Designing a nanobody against UPF0250 protein KJO69_11405

The target is UPF0250 protein KJO69_11405 from Gammaproteobacteria: MTEATTEELWQFPCNMTFKAMTVARDGIENEVITEIQRHCPGDYSAQIKPSKNGNYYSVSVNIHFQSKAQVESVYKGVHQLDDVKMVL

The starting nanobody, numbered sequentially rather than by an antibody scheme: QVQLVESGGGLVQAGGSLRLSCTASGRTSDIYMMAWFRQAPGKEREFLATVRWRSGTTYYMDSVKGRFTISRDKGKNTVYLQMDSLKPEDTAVYYCTALNRRTYLWDYWGQGTQVTVSS

Predicted starting complex, target first:
């Protein structure tokens, strides 16, 4: 008998607001979107919110995920971008 | 897998200080980063500070930069949050979390510790 996988505990497909904390520079949101698209083909727009002191951006993207493996791939890929400080 | 236990919360007057601790046990080799979040009543959980486990590199939200210091002791599998110049708006439940290096998700969370800052 196969035990339930982690994907069975998550309800897919699902919509999530993906949020990355990045350095504040022009074009960082496009790099984040490009990395997301490598794992989740589609058209995306980013909402950018500068920090109070302007040191970083909060980059938010709504993503429709098909599986936990896809979620993990997006999180890993974006987290490893040089100018991304963390992914929420 | 990884268990996180926070301590050090409590009641403090504005302008005061507290030091939170979070000790990890279990498969601690899976820890990529550790972080502190907080959640005030009626608000979304807020990221505060993080430390990369191996390098010690830190990153802070502007709201706490200069007042809060994250540090870690790898020998004790412990992360700390030194909170100085506390304000009433810092009142929240503070959570320790660890990023799983296998999934790159924040898979591990402590139970939370209450910090209350009175005016």
């Amino acid at each position: 008998m196969t035990e339930a996988t982690t994907e069975e505990l998550w309800q897919f497909p699902c919509n999530m607001t993906f949020k990355a904390m990045t350095v504040a520079r022009d074009g960082i949101e496009n790099e984040v979107i490009t990395e997301i698209q490598r794992h989740c083909p589609g058209d995306y727009s980013a909402q950018i919110k500068p920090s109070k002191n302007g040191n970083y951006y909060s980059v938010s993207v709504n993503i429709h995920f098909q599986s936990k493996a896809q979620v993990e791939s997006v999180y890993k890929g974006v987290h490893q971008l040089d100018d991304v400080k963390m992914v929420l | 897998q990884v268990q996180l236990v926070e301590s050090g919360g409590g009641l403090v007057q504005a302008g005061g200080s507290l030091r939170l601790s979070c000790t990890a046990s279990g498969r601690t080799s899976d820890i990529y980063m550790m972080a502190w979040f907080r959640q005030a009543p009626g608000k979304e959980r807020e990221f505060l500070a993080t430390v990369r486990w191996r390098s010690g590199t830190t990153y802070y939200m502007d709201s706490v930069k200069g007042r809060f210091t994250i540090s870690r002791d790898k020998g004790k599998n412990t992360v700390y949050l030194q909170m100085d110049s506390l304000k009433p708006e810092d009142t929240a439940v503070y959570y320790c979390t660890a990023l799983n290096r296998r999934t790159y998700l924040w898979d591990y969370w402590g139970q939370g510790t209450q910090v209350t800052v009175s005016s």

Every structure and every effect on binding described here comes from computation, not from experiment.

1. What happens when Y104G removes an aromatic side chain from the binder's CDR3? Prediction: The modelled interface deteriorates, and the starting design remains the baseline. Tyrosine lies against target Y75, K76 and H79 and hydrogen-bonds to Q80, whereas glycine only grazes this helix. A new hydrogen bond from the backbone of binder R102 to target K76 apparently cannot replace the ring.

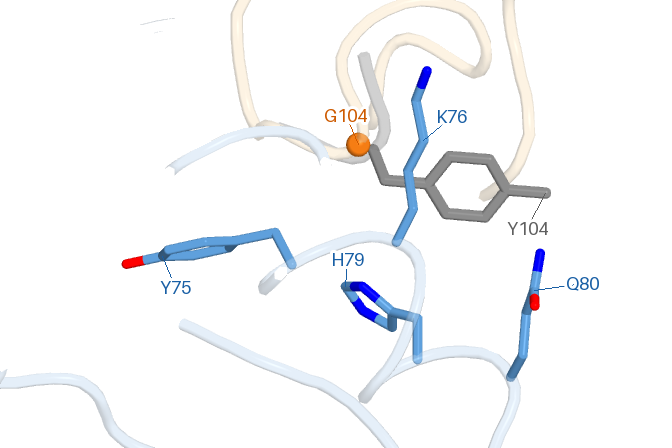
Y104G beside target Y75, K76, H79 and Q80, with the old side chain gray, the new residue orange and the target's residues blue. Each close-up shows one of several predicted models, with close polar atoms joined by dashes; the text goes by what most predictions agree on, which may be fewer bonds.

2. How does the binder fare with Y32E in CDR1 and L99M in CDR3? Prediction: The pair is predicted to improve binding, and both substitutions enter the baseline. Y32 has no stable contact, but E32 hydrogen-bonds to target H79, which methionine touches as leucine did. Binder R52 also bonds to H79, and binder M33 and T50 meet target M86, while a few contacts elsewhere lapse. Polar partners plausibly suit the histidine, though neither substitution can be credited alone.

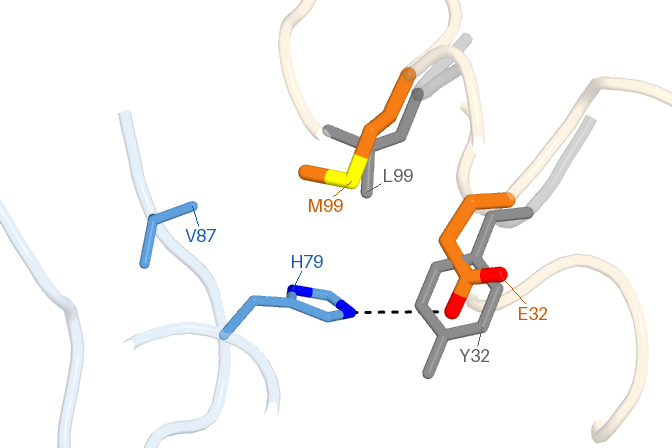
Y32E and L99M with target H79 and V87.

3. What about two smaller side chains, Y59N in CDR2 and T103S in CDR3? Prediction: The modelled interface is about as good as before, so the baseline stays. Asparagine keeps tyrosine's contacts with target M21 and K85 and adds a hydrogen bond to K85, while serine still touches target E72. Binder Y104 loses its bond to target Q80, so small changes may cancel.

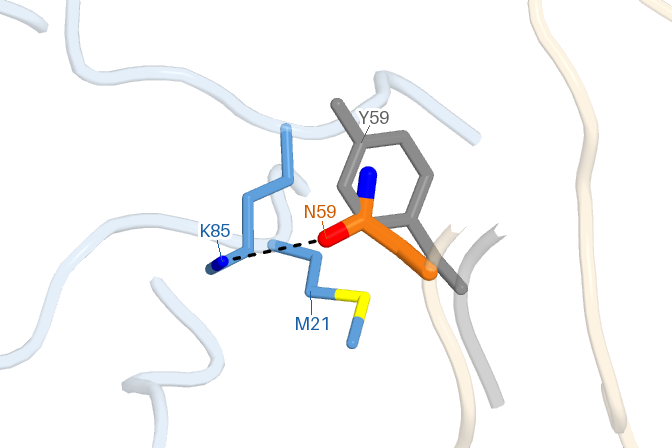
Y59N with target M21 and K85.

4. What does L105M, which swaps a branched CDR3 side chain for a flexible one, bring? Prediction: A predicted loss. Leucine rests against V71, E72 and Y75 of the target helix. Methionine leaves E72 and reaches target W10 and K68, while binder E32 loses its bond to target H79. The compact leucine may fit better despite having fewer neighbours.

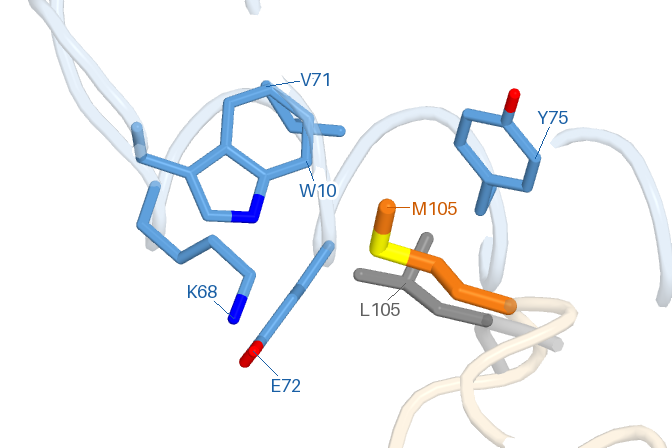
L105M among target W10, K68, V71, E72 and Y75.

5. And if L105M comes with Y104H next door? Prediction: The modelled interface deteriorates sharply. Histidine retains target K76 and H79 but loses tyrosine's contact with Y75 and bond to Q80, and methionine again reaches target W10. Binder F37 leaves target L88, and binder R52 loses its bond to H79. Since L105M alone costs less, the smaller ring probably adds to the damage.

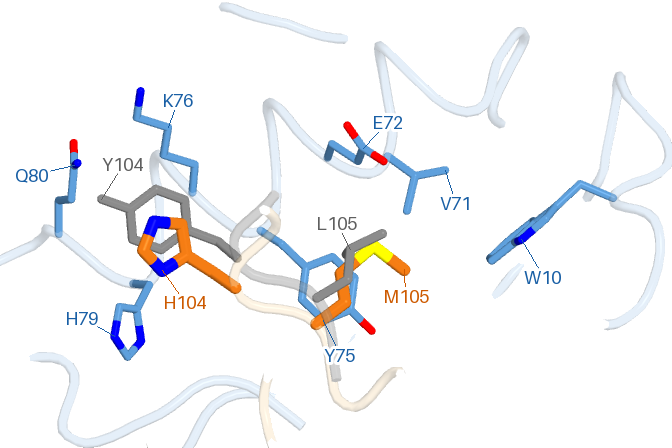
Y104H and L105M with target residues including W10, Y75, H79 and Q80.

6. How does a larger ring in CDR2, Y59W, compare? Prediction: Expected binding is essentially unchanged, and the baseline keeps tyrosine. Tryptophan holds target M21 and K85, adds Y56 and M86, and hydrogen-bonds to Y56. However, binder M33 and T50 lose target M86, and binder F47 loses target L88, which may offset the additions.

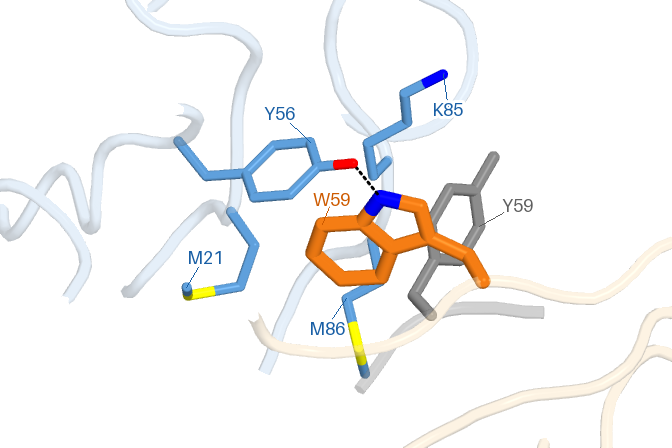
Y59W with target M21, Y56, K85 and M86.

7. What follows from T50I and Y59R, both in CDR2? Prediction: A large predicted loss. In the baseline, T50 touches target M86, and Y59 touches target M21 and K85. The mutant cannot be placed reliably on the target, so contacts offer no explanation. Crowding by isoleucine and repulsion between arginine and K85 are only possibilities.

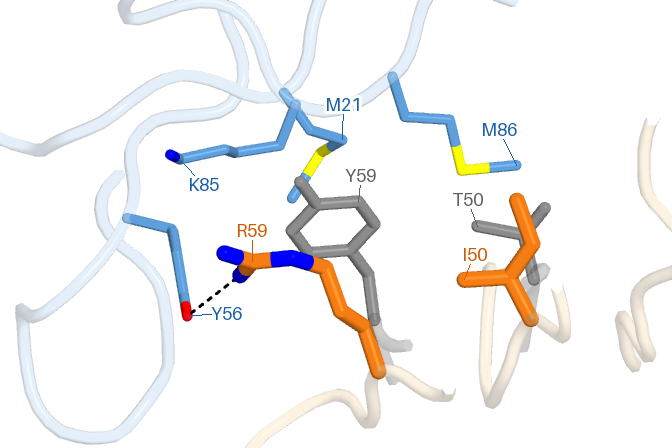
T50I and Y59R with target M21, Y56, K85 and M86.

8. What if M33S shortens a CDR1 side chain? Prediction: The modelled interface improves, and S33 joins the baseline. Methionine contacts target H79 and M86, whereas serine only brushes H79. Binder E32 now settles against H79, and framework residue F37 against M86. Binder R52 trades its bonds to the target's H79 side chain and K85 backbone for one to the H79 backbone. A small residue seems to give its neighbours room.

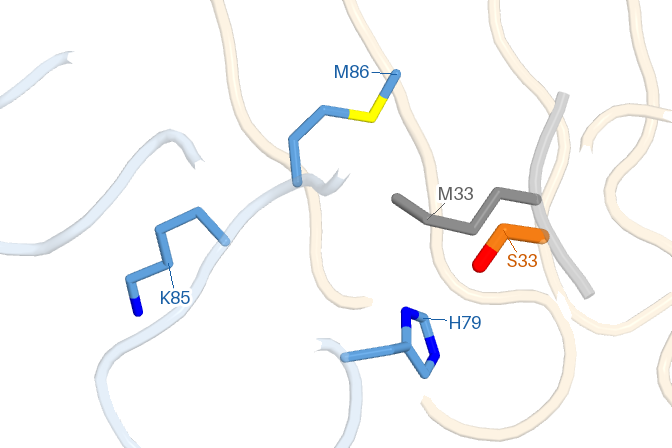
M33S with target H79, K85 and M86.

9. Where do S33Q in CDR1 and N100R in CDR3 take this baseline? Prediction: They are predicted to impair binding and are dropped. Glutamine goes beyond serine's faint contact, hydrogen-bonding to target H79 and the K85 backbone, while position 100 has no lasting contact either way. These added bonds do not explain the loss. Renewed bulk at 33 could, but so could the new charge.

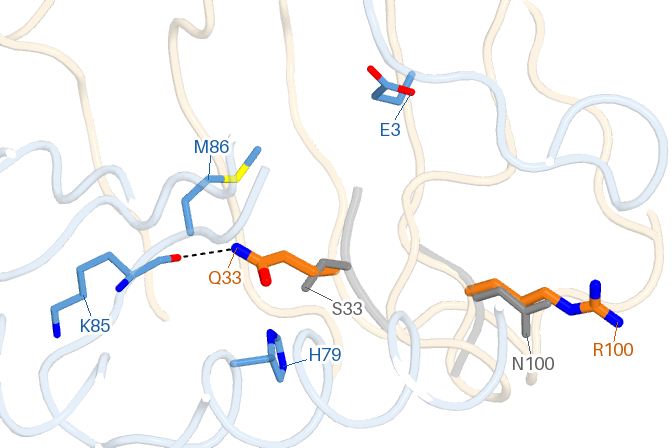
S33Q and N100R with target E3, H79, K85 and M86.

10. How do two nonpolar replacements, R52F in CDR2 and T103V in CDR3, fare? Prediction: The modelled interface deteriorates greatly. Arginine leans on target H79 and bonds to the backbone of H79 and V84, whereas phenylalanine merely skims H79, K85 and M86. Valine still touches target E72. The binder shifts, its W106 gaining target L88 while its E32 loses H79 and its F37 loses M86. Either substitution could be responsible.

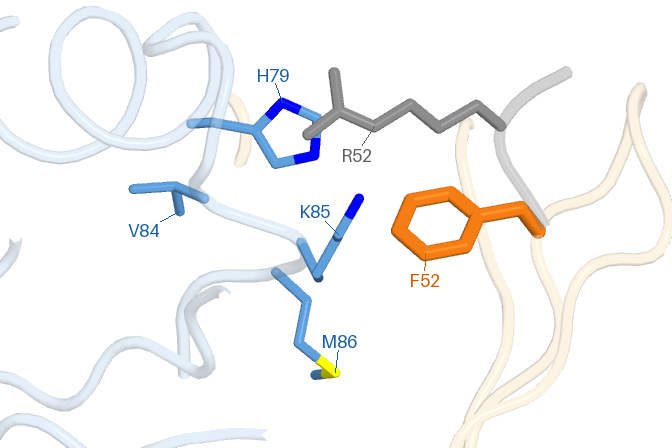
R52F in the double mutant, with target H79, V84, K85 and M86.

11. What, then, does R52F do alone? Prediction: Modelled binding holds about level, and the baseline keeps arginine. Phenylalanine gives up the backbone bonds but rests on target M86. The binder again shifts and loses the same E32 and F37 contacts, while its W106 gains target L88 and its D62 meets target S51. This implicates T103V in the previous loss, at least alongside F52. Since mutant 3 tolerates serine, the hydroxyl at 103 may matter.

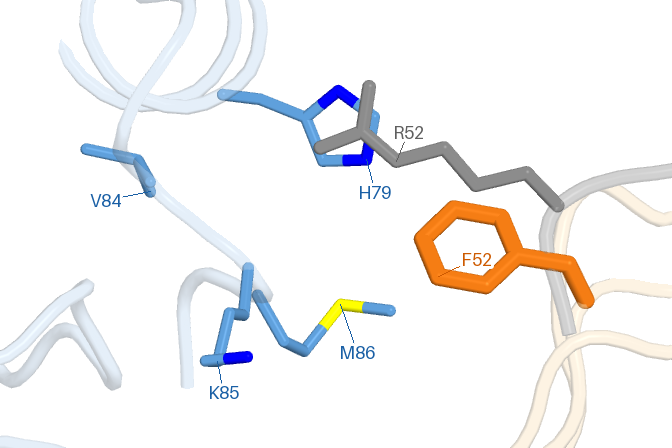
R52F alone, with target H79, V84, K85 and M86.

12. What comes of trimming both CDR2 and CDR3 with Y59T and L105V? Prediction: This mutant is predicted to impair binding severely. Threonine keeps target M21 but loses Y56 and K85, while valine retains target E72 and Y75. The binder moves, separating its E32 from target H79 and its F37 from target M86. New contacts, including a salt bridge from binder D107 to target K68, apparently fail to compensate, and the blame cannot be divided.

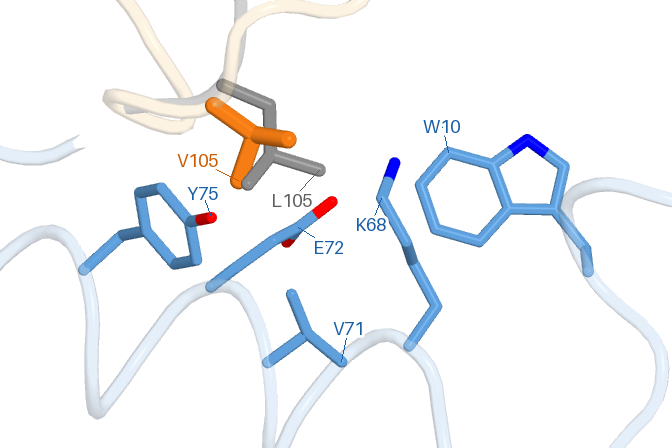
L105V with target W10, K68, V71, E72 and Y75.

13. What is the effect of T50S, which removes one methyl group from CDR2? Prediction: The result is a predicted loss. Threonine sits against target M86, which serine scarcely reaches. Binder F37 also loses M86, and binder E32 and R52 loosen their hold on target H79. The methyl group probably helps complete a nonpolar surface around the methionine.

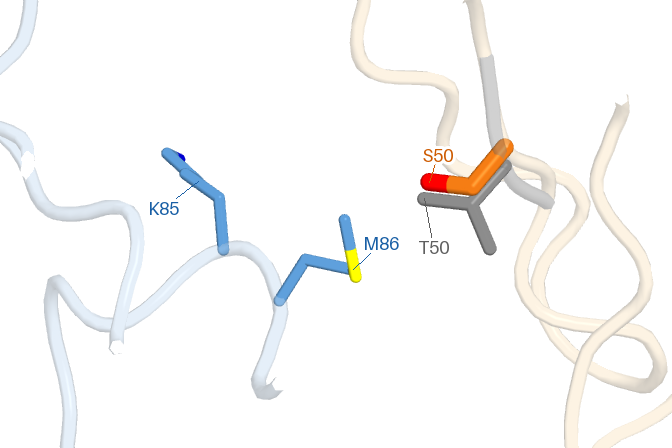
T50S with target K85 and M86.

14. How does R52P in CDR2 combine with L105M in CDR3? Prediction: Together they give a large predicted loss. Proline replaces none of arginine's contacts with target H79 and V84, and methionine exchanges target E72 for K68 and V71. Binder E32 and F37 again lose target H79 and M86, respectively. L105M is unfavorable on an earlier baseline, and proline may also strain its loop.

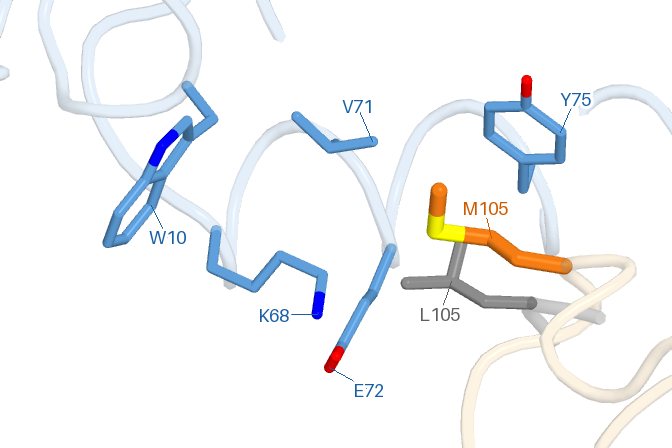
L105M in the double mutant, with target W10, K68, V71, E72 and Y75.

15. What if Y104F and Y108F remove two hydroxyls from CDR3? Prediction: There is no appreciable change in predicted binding, and the baseline stands. F104 loses the bond to target Q80 but still covers Y75, K76 and H79, while position 108 makes no persistent contact. Set beside Y104G, this suggests that the ring matters more than its hydroxyl.

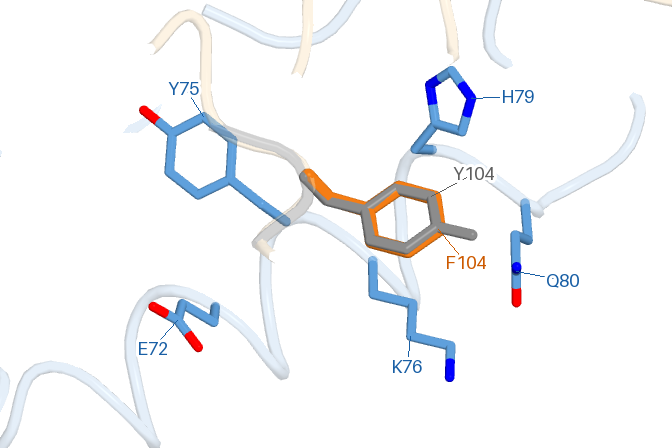
Y104F with target E72, Y75, K76, H79 and Q80.

16. What do R52T in CDR2 and Y108W in CDR3 do together? Prediction: The modelled interface deteriorates, and neither is kept. Arginine's bonds to the target backbone disappear, and neither new residue engages the target consistently. The binder shifts, its E32 leaving target H79 and its F37 leaving target M86. Threonine may lack the compensating contact that phenylalanine finds, though Y108W could contribute.

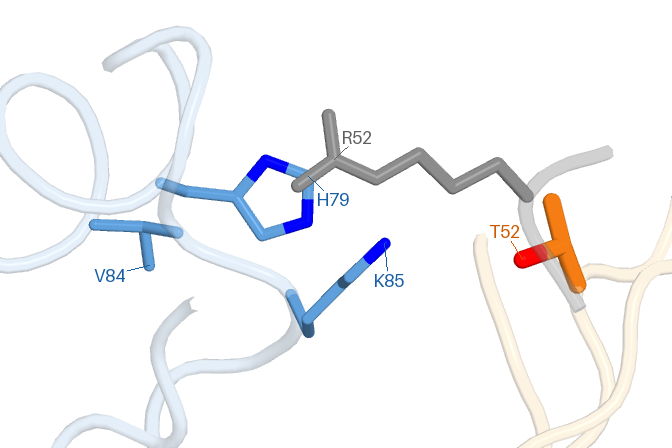
R52T with target H79, V84 and K85.

The best design carries Y32E, M33S and L99M, with a confidently modelled interface and a large predicted gain over the start: QVQLVESGGGLVQAGGSLRLSCTASGRTSDIESMAWFRQAPGKEREFLATVRWRSGTTYYMDSVKGRFTISRDKGKNTVYLQMDSLKPEDTAVYYCTAMNRRTYLWDYWGQGTQVTVSS

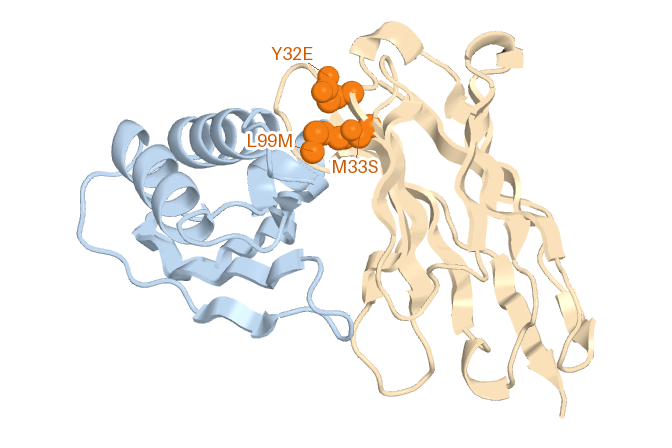
The final complex, with the target pale blue, the binder pale orange and the side chains that differ from the start as orange spheres.

So what does this target want from a binder? Along its helix from E72 to Q80, the predictions favor tyrosine or phenylalanine at binder position 104, leucine at 105 and probably a small hydroxyl-bearing residue at 103. Around target H79, they favor binder E32 with M99, and a small serine at 33. Arginine at binder position 52 bonds to the target backbone, although phenylalanine does about as well through different contacts.

On the target's strands, the predictions favor binder T50 against M86, and tyrosine at binder position 59 across M21, Y56 and K85. Tryptophan there is comparable, as is asparagine alongside T103S. Binder F37, F47 and W106 also surround target M86, binder M61 meets target M21 and Y56, and binder D62 hydrogen-bonds to the target loop from S51 to N53, but no substitution tests these positions.

The predictions argue against glycine at 104, methionine at 105 and serine at 50. They also disfavor the pairs Y104H with L105M, T50I with Y59R, S33Q with N100R, R52F with T103V, Y59T with L105V, R52P with L105M, and R52T with Y108W. Extra contacts alone do not secure a predicted gain, so judge each side chain also by what it lets its neighbours do.